Side-chain changes in a minibinder against Nonlabens glutamine cyclotransferase

The surface that the binder covered on glutamine cyclotransferase from Nonlabens was made largely of loops, with aromatic and aliphatic side chains lying among charged ones. The 86-residue minibinder met it mainly through its third helix. All structures and binding effects described here were predicted by computation, and none was measured in a laboratory.

Target sequence: MKWTFFLFFICMMAQGQKTDKGFDLMADSFYGVDDFAAIYYGKNGAFIKKKGKETQQFYDVLLGDLTEVDLINPLSILLFYKDTQTVVLLDNRLNEKQRISLNQLSPSRFYEHAKLAGERRLWLHDLDQNRLELYDYINNRTLISTAVLKDDISQLLSDYNFCHVVSKNYIETYNSYGSKTATMPFVEGSLLDYDFESLIILKDHQVKVMRMDKEYRFRESEITTRSISEKEVNSLYLKNGKLYIWTGKRVDVYTINLIKN

Starting binder: MAGLTPEERRINEALIREAIALMREVYRLQGLPFDDEAGHRRRLRRLNQEDLEIMVAFAQRLVPYGTEEDAREFRRYFGPDGRPRR

Modelled complex:
């Protein structure tokens, strides 16, 4: 009985969150951060990395508009150019390591989303068939294609082990073997991000943090819900227990406790 | 290569060994062959100590998600070349 109250009191004390120092960011797009204090943004068509005093950029006018960025591996940064069906992988100094033309796959498909899925692999959303694919870009081979996804897909949230497919009414979790392991209800109009087993949902100024359980399902019971003060949110990103909220001119930073009880 | 003290070289080689060990485990848990270790070592040797620490930290986050059960499940349905089994 006394130990139960003691544990509850410690949990209540640990629920406190502090807003870390934010930073000004005047950019066209904010793409997030990595675990090592680098920030990533877009300006005048260039993809820009800033860390401390150092700035690097990547720009290739022939690629068209940058449509998706994956920062899960800061040593292999994925840029996806949907209109030219090209994936570019950059090192941590934004030097091009690899360029993958999805137009050269057989049969030819139109891919809407691309994310890192391993040292040699991509998660790909085949829009023509509405399937999630796991693609080995070293051997130029599709390893897995899921069953047809039932709805239009707005977003992929992933790591090397899971791909969470976001649709109008639910989020479906697929493992690296192409099996669907979970389905969660989802309300359209929410902003989302995911960082290794943790999902952030922002709607109506309320932040819900969800963690995957032992069966790889998101559970609300281990969540902190809190209000944020920002009136308009252009994008948000979760990285290593911190929530980064870009308001168009500034990134505000919240510390989120993700430690398991 | 040029400009590393003996201590710095020792630290970098220790980080490379750890990164290789973690990469092997990630590939094993995903049911994938770990080919071309020499190539992986060449790429890792181009990294400074900070970048090697980043690689090790990132790889460590991956290992808890890949399990022997996941690797066994993949191999039930797919051969070592990644094609479906009959």
């Amino acid at each position: 009985m006394k130990w139960t109250f003691f544990l509850f009191f410690i949990c209540m004390m640990a629920q406190g969150q502090k807003t870390d120092k934010g930073f000004d960011l005047m950019a066209d797009s904010f793409y997030g951060v990595d675990d090592f204090a680098a920030i990533y943004y877009g300006k005048n068509g260039a993809f820009i990395k800033k860390k401390g005093k150092e700035t690097q950029q990547f720009y290739d006018v022939l690629l068209g508009d940058l449509t998706e960025v994956d920062l899960i591996n800061p040593l292999s940064i994925l840029l996806f150019y949907k209109d030219t069906q090209t994936v570019v992988l950059l090192d941590n100094r934004l030097n091009e390591k690899q360029r993958i033309s999805l137009n050269q796959l057989s049969p030819s498909r139109f891919y809407e989303h691309a994310k890192l899925a391993g040292e040699r692999r991509l998660w790909l959303h085949d829009l023509d068939q509405n399937r999630l694919e796991l693609y080995d870009y070293i051997n130029n081979r599709t390893l897995i294609s899921t069953a047809v996804l039932k709805d239009d897909i707005s977003q992929l949230l992933s790591d090397y082990n899971f791909c969470h497919v976001v649709s109008k009414n639910y989020i479906e979790t697929y493992n690296s073997y192409g099996s669907k392991t979970a389905t969660m209800p989802f309300v359209e109009g929410s902003l989302l991000d995911y960082d290794f087993e943790s999902l952030i949902i922002l709607k109506d100024h309320q932040v819900k943090v969800m963690r995957m359980d032992k069966e790889y399902r998101f559970r609300e019971s281990e969540i902190t819900t809190r209000s944020i003060s920002e009136k308009e949110v252009n994008s948000l990103y979760l990285k290593n227990g911190k929530l980064y909220i870009w308001t168009g001119k500034r990134v505000d930073v919240y510390t989120i406790n993700l430690i398991k009880n | 290569m040029a400009g590393l003290t003996p201590e710095e070289r020792r630290i970098n080689e220790a980080l490379i060994r750890e990164a290789i060990a973690l990469m092997r485990e990630v590939y094993r848990l995903q049911g994938l062959p770990f080919d071309d270790e020499a190539g992986h070592r060449r790429r890792l040797r181009r990294l400074n100590q900070e970048d090697l620490e980043i690689m090790v930290a990132f790889a460590q986050r991956l290992v808890p998600y890949g399990t022997e059960e996941d690797a066994r499940e993949f191999r039930r349905y797919f051969g070592p070349d990644g094609r479906p089994r009959r």

Each candidate was made from, and compared with, the template, meaning the best design up to that point. Changes came in pairs, so their individual effects could only be inferred. Residues belong to the binder unless marked as the target's.

(1) E50Q+L62F, both in helix 3, was computed to be unfavorable. In the template, E50 formed a salt bridge with target K51, and L62 rested against target Y160 and F196. The candidate could not be placed reliably, so its contacts were unknown. Removing the charge or crowding the aromatic pair could each have been responsible.

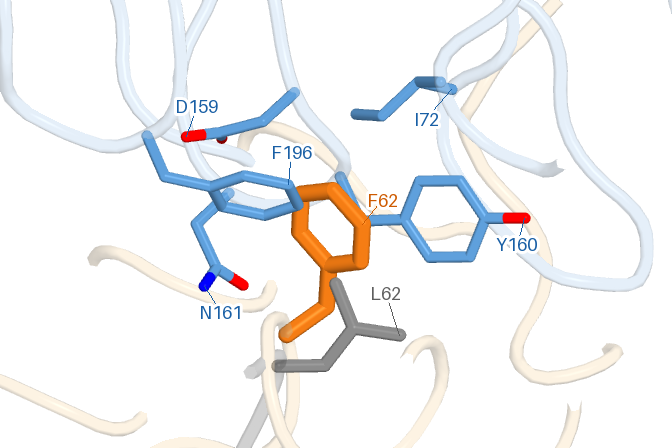
L62F laid onto the template's pose near target Y160 and F196, with the old side chain gray, the new one orange and target residues blue. These views use one predicted model apiece and draw its polar contacts as dashes; the discussion ignores those that don't recur across predictions.

(2) Y27E+G82I was predicted to diminish binding. Y27, in helix 1, had lain against target E119, while loop residue G82 only grazed target L143. No dependable pose emerged. A glutamate beside target E119 might have been repelled, and isoleucine might have restricted the loop.

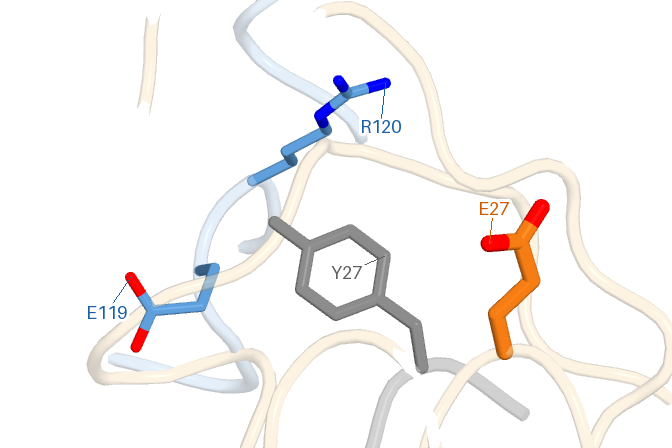
Y27E laid onto the template's pose beside target E119 and R120.

(3) R43E+E69F was far superior by the score and became the template. Neither position had held a steady contact. In a shifted pose, E43 in helix 2 formed a salt bridge with target R120, while F69 in helix 3 just reached target Y216. M23 gained packing on target E119, and Y27 moved from that residue to target R121. Placing an acid near the target's arginine plausibly helped, although the rearrangement may have mattered as much.

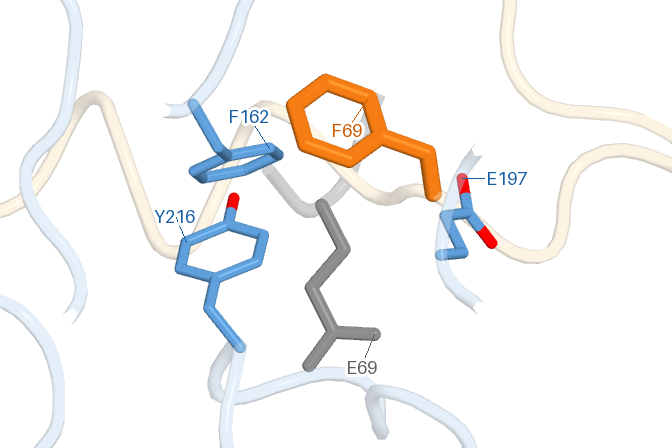
E69F near target F162, E197 and Y216, with the old binder laid onto the new pose.

(4) R61P+L62I, in helix 3, was predicted to be very harmful. R61 had paired with target D35 and D195 and leaned on target F196, while L62 lay against target Y160 and F196. The candidate's placement was unresolved. Proline removed the charge and probably distorted the helix, which left the effect of isoleucine unclear.

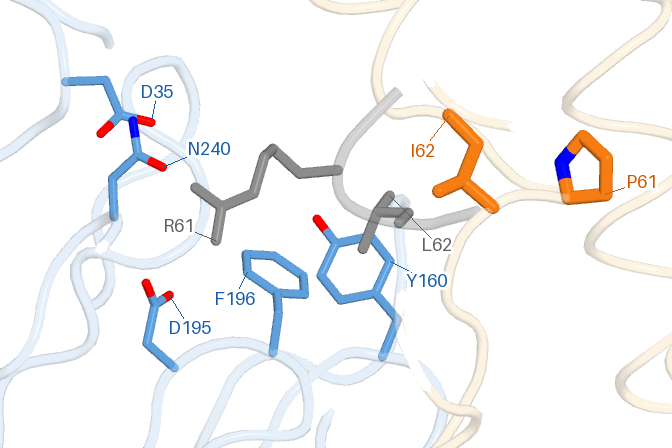
R61P+L62I laid onto the template's pose near target D35, Y160, D195 and F196.

(5) I54L+F74W, also in helix 3, was computed to be strongly unfavorable. I54 had nestled against target F36, P74 and L75, whereas F74 merely brushed target Y216. With no trustworthy pose, it remained uncertain whether leucine's different branching or tryptophan's bulk was the obstacle.

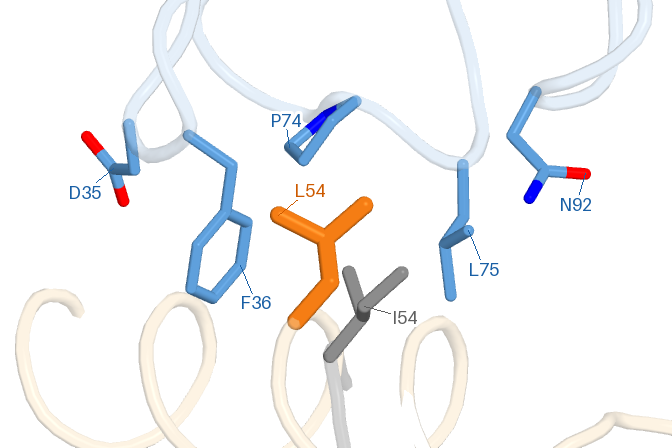
I54L beside target F36, P74 and L75.

(6) E68D+F78V was predicted to be harmless but brought no advantage, and was not kept. Shortening E68 in helix 3 removed a marginal contact with target K260. Loop position 78, previously without a steady partner, now packed against target Y177, and M55 reached target E119. These additions made no evident difference.

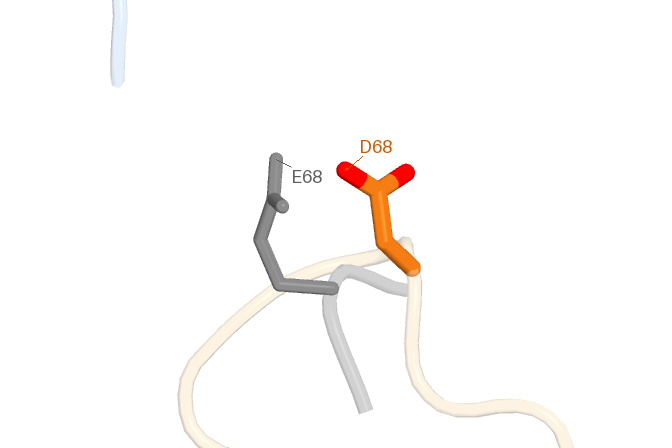
E68D with the old binder laid onto the new pose, and no target residue close enough to be drawn.

(7) G31V+A57V was inferior by the score. The backbone of loop residue G31 had hydrogen-bonded to target Y177, but valine only skimmed target R121. In helix 3, V57 rested more fully on target F36 than alanine had. The pose shifted, bringing F69 against target N161 and Y177 but costing the helix 1 contacts with target A117, E119 and R121. The loop may have depended on glycine's flexibility.

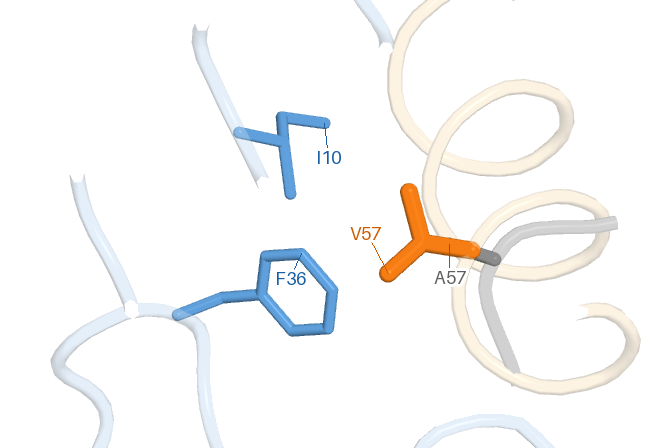
A57V beside target I10 and F36.

(8) G31E+F74V was predicted to diminish binding greatly. The binder took a different pose, in which the loop's hydrogen bond from position 31 to target Y177 and the faint helix 3 contact from position 74 to target Y216 were gone, with no steady replacements. This again suggested a preference for glycine at 31, without isolating it.

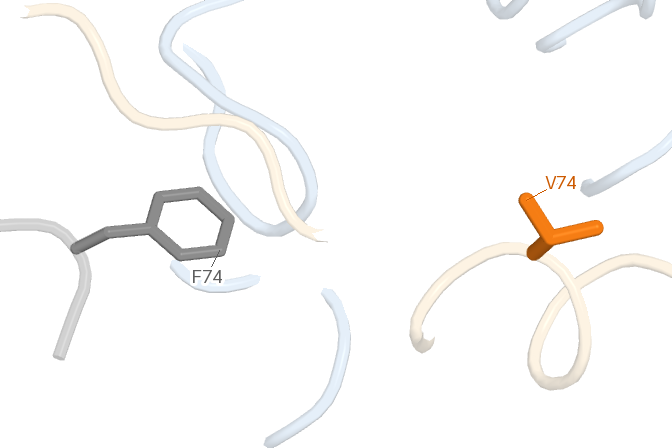
F74V with the old binder laid onto the new pose, and no target residue within drawing range.

(9) M55Y+P64E, in helix 3, was predicted to boost binding and was carried forward. Y55 kept methionine's packing on target L75 and added both packing and a hydrogen bond to target E119, a combination suited to a ring bearing a hydroxyl. E64 gave up proline's light contact with target E197, though it may have made the helix more regular. As the pose shifted, Y65 and T67 engaged target N161, while Y27 left target R121.

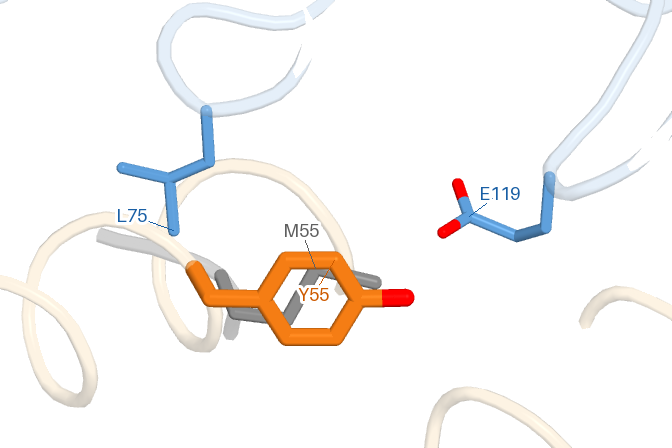
M55Y with target L75 and E119.

(10) F58Y+R61W was far inferior by the score. In the middle of helix 3, F58 had sat against target I72, N73, P74 and Y160, and R61 had formed a salt bridge with target D35. No credible arrangement was found. The added hydroxyl may have fitted poorly, and tryptophan, like proline earlier, could not supply arginine's charge.

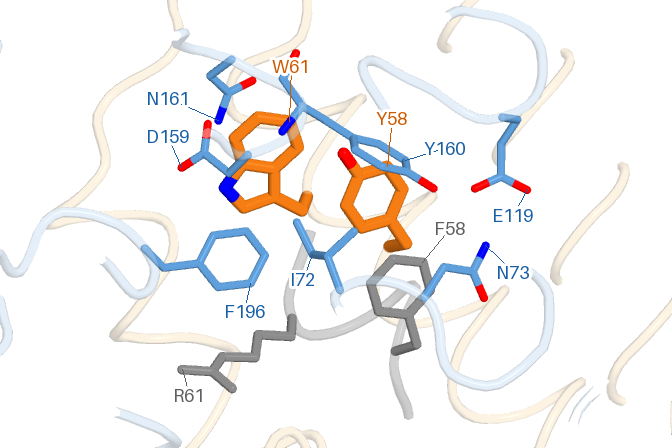
F58Y+R61W laid onto the template's pose near target I72, N73, Y160 and F196.

(11) D36N+D51K was computed to be highly unfavorable. Loop residue D36 had paired with target R120. D51, in helix 3, had touched target L75, hydrogen-bonded to target N92 and formed a salt bridge with target R93. The candidate's pose was uncertain, but neutralizing one acid and reversing the other probably suited these basic partners badly.

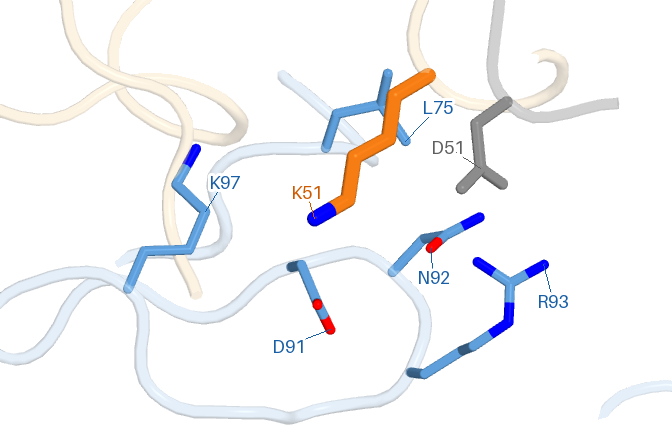
D51K laid onto the template's pose near target L75, N92, R93 and K97.

(12) For H40A+D51S, the prediction was a large loss of binding. H40, in helix 2, had leaned on target R120, and D51 had held target L75, N92 and R93. Again the binder could not be positioned with confidence. Serine introduced no repulsion, so loss of the acid itself may have mattered, although the smaller side chain at 40 could also have contributed.

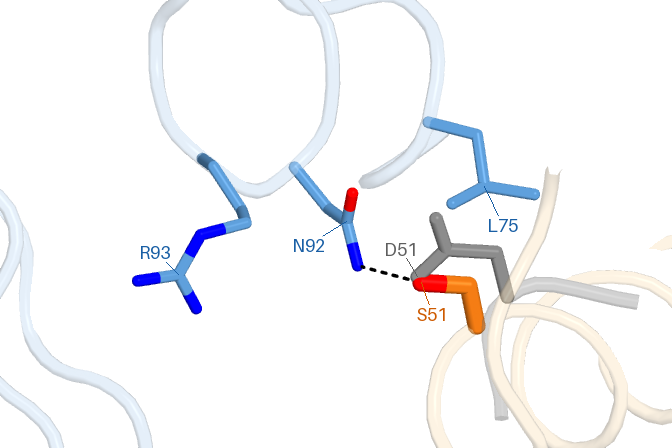
D51S near target L75, N92 and R93.

(13) H40R+F74N was computed to be neutral, and the template stood. R40 formed a salt bridge with target E119 but lay near the like charge of target R120, which lost its bridges to D36 and E43. N74 retained only a trace of phenylalanine's packing on target Y177. Gains and losses perhaps cancelled, and an aromatic ring at 74 appeared dispensable.

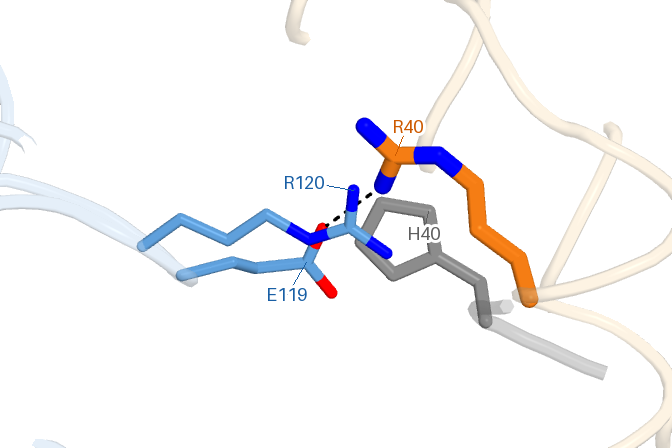
H40R with target E119 and R120.

(14) I54A+E68R, in helix 3, was predicted to be helpful and became the template. A54 kept contact with target F36 but released target P74 and L75. R68 exchanged a backbone hydrogen bond to target Y216 for a salt bridge with target E197, despite the nearby positive charge of target R211. The pose shifted: Y27 and Q30 hydrogen-bonded to target E119, and D36 left target R120. The smaller side chain may have let the helix settle differently, or the new charge pair may have driven the gain.

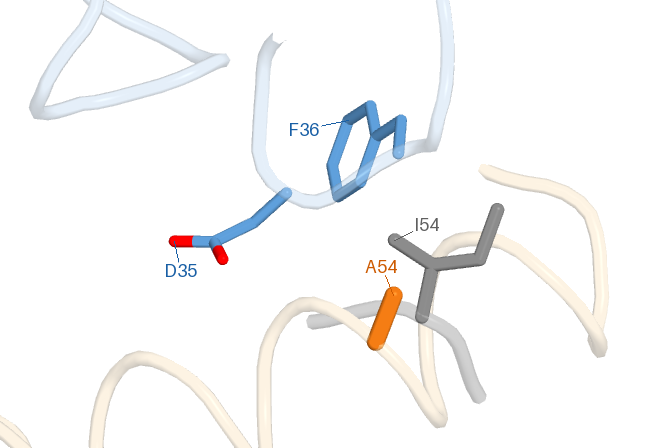
I54A near target D35 and F36, with the old binder laid onto the new pose.

(15) L32D+Y55F left predicted binding about the same and was not adopted. Loop residue L32 had lain across target E119, R120 and R121; aspartate kept contact with target R120 and formed a salt bridge with target R121, possibly offsetting the lost packing. In helix 3, F55 covered target F36 and L75 just as tyrosine had, suggesting that the hydroxyl was unnecessary in this pose.

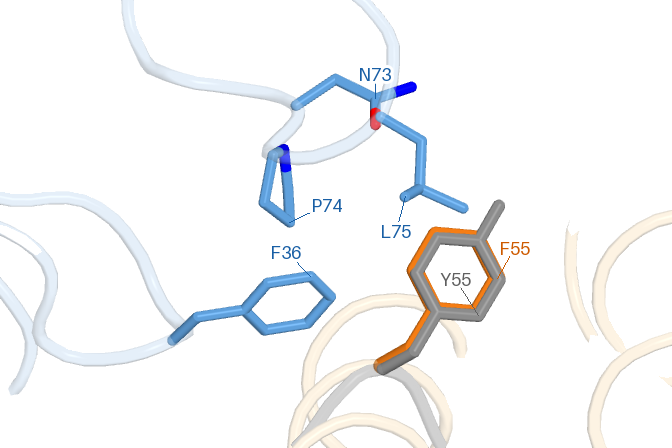
Y55F beside target F36, N73, P74 and L75.

(16) V26A+R76A was level with the template by the score and was not retained. V26, in helix 1, had grazed target E119 and Y160, and R76, in helix 3, had rested on target Y216. Neither alanine made a steady contact, so both original interactions appeared peripheral.

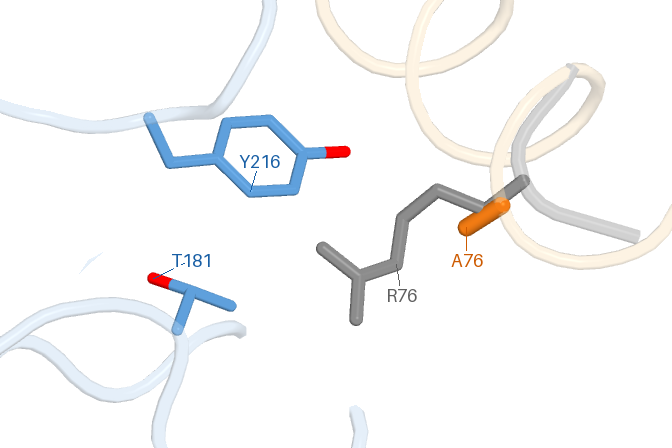
R76A near target T181 and Y216.

The best design was candidate 14, which carried R43E+I54A+M55Y+P64E+E68R+E69F. It was far superior to the start by the score, and its interface was predicted with confidence.

Final binder: MAGLTPEERRINEALIREAIALMREVYRLQGLPFDDEAGHRRELRRLNQEDLEAYVAFAQRLVEYGTRFDAREFRRYFGPDGRPRR

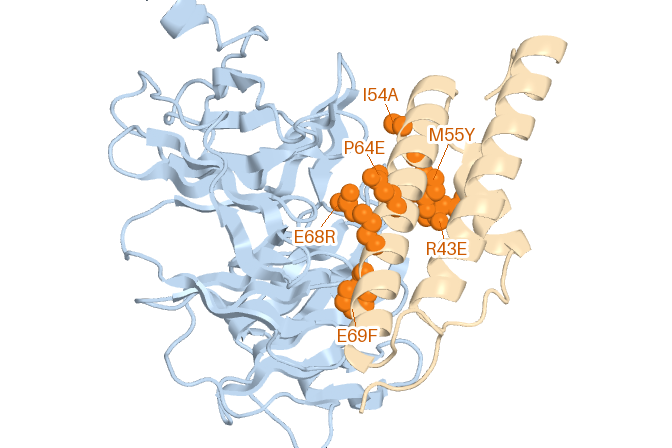
The final complex, with the target pale blue, the binder pale orange and side chains that differ from the start as orange spheres.

The predictions favored a helix 3 that laid nonpolar side chains along the target's loops: a small A54 and an aromatic residue at 55 on target F36, F58 on target I72 and P74, L62 on target Y160 and F196, Y65 on target F196, and F69 on target F162 and Y177. Complementary charges flanked this strip, with R61 facing target D35, and R68 and R72 facing target E197. Acids suited positions 43, 50 and 51, although their partners varied with the pose; in the final model, E43 met target K97, and E50 and D51 met target K51. M23, Y27 and Q30 added a second patch around target E119.

With the caution that every change was tested in a pair, the predictions argued against replacing G31, D51 or R61, placing an acid at 27, altering F58 or L62, or introducing proline within helix 3. Positions 26, 32, 76 and 78 appeared more tolerant.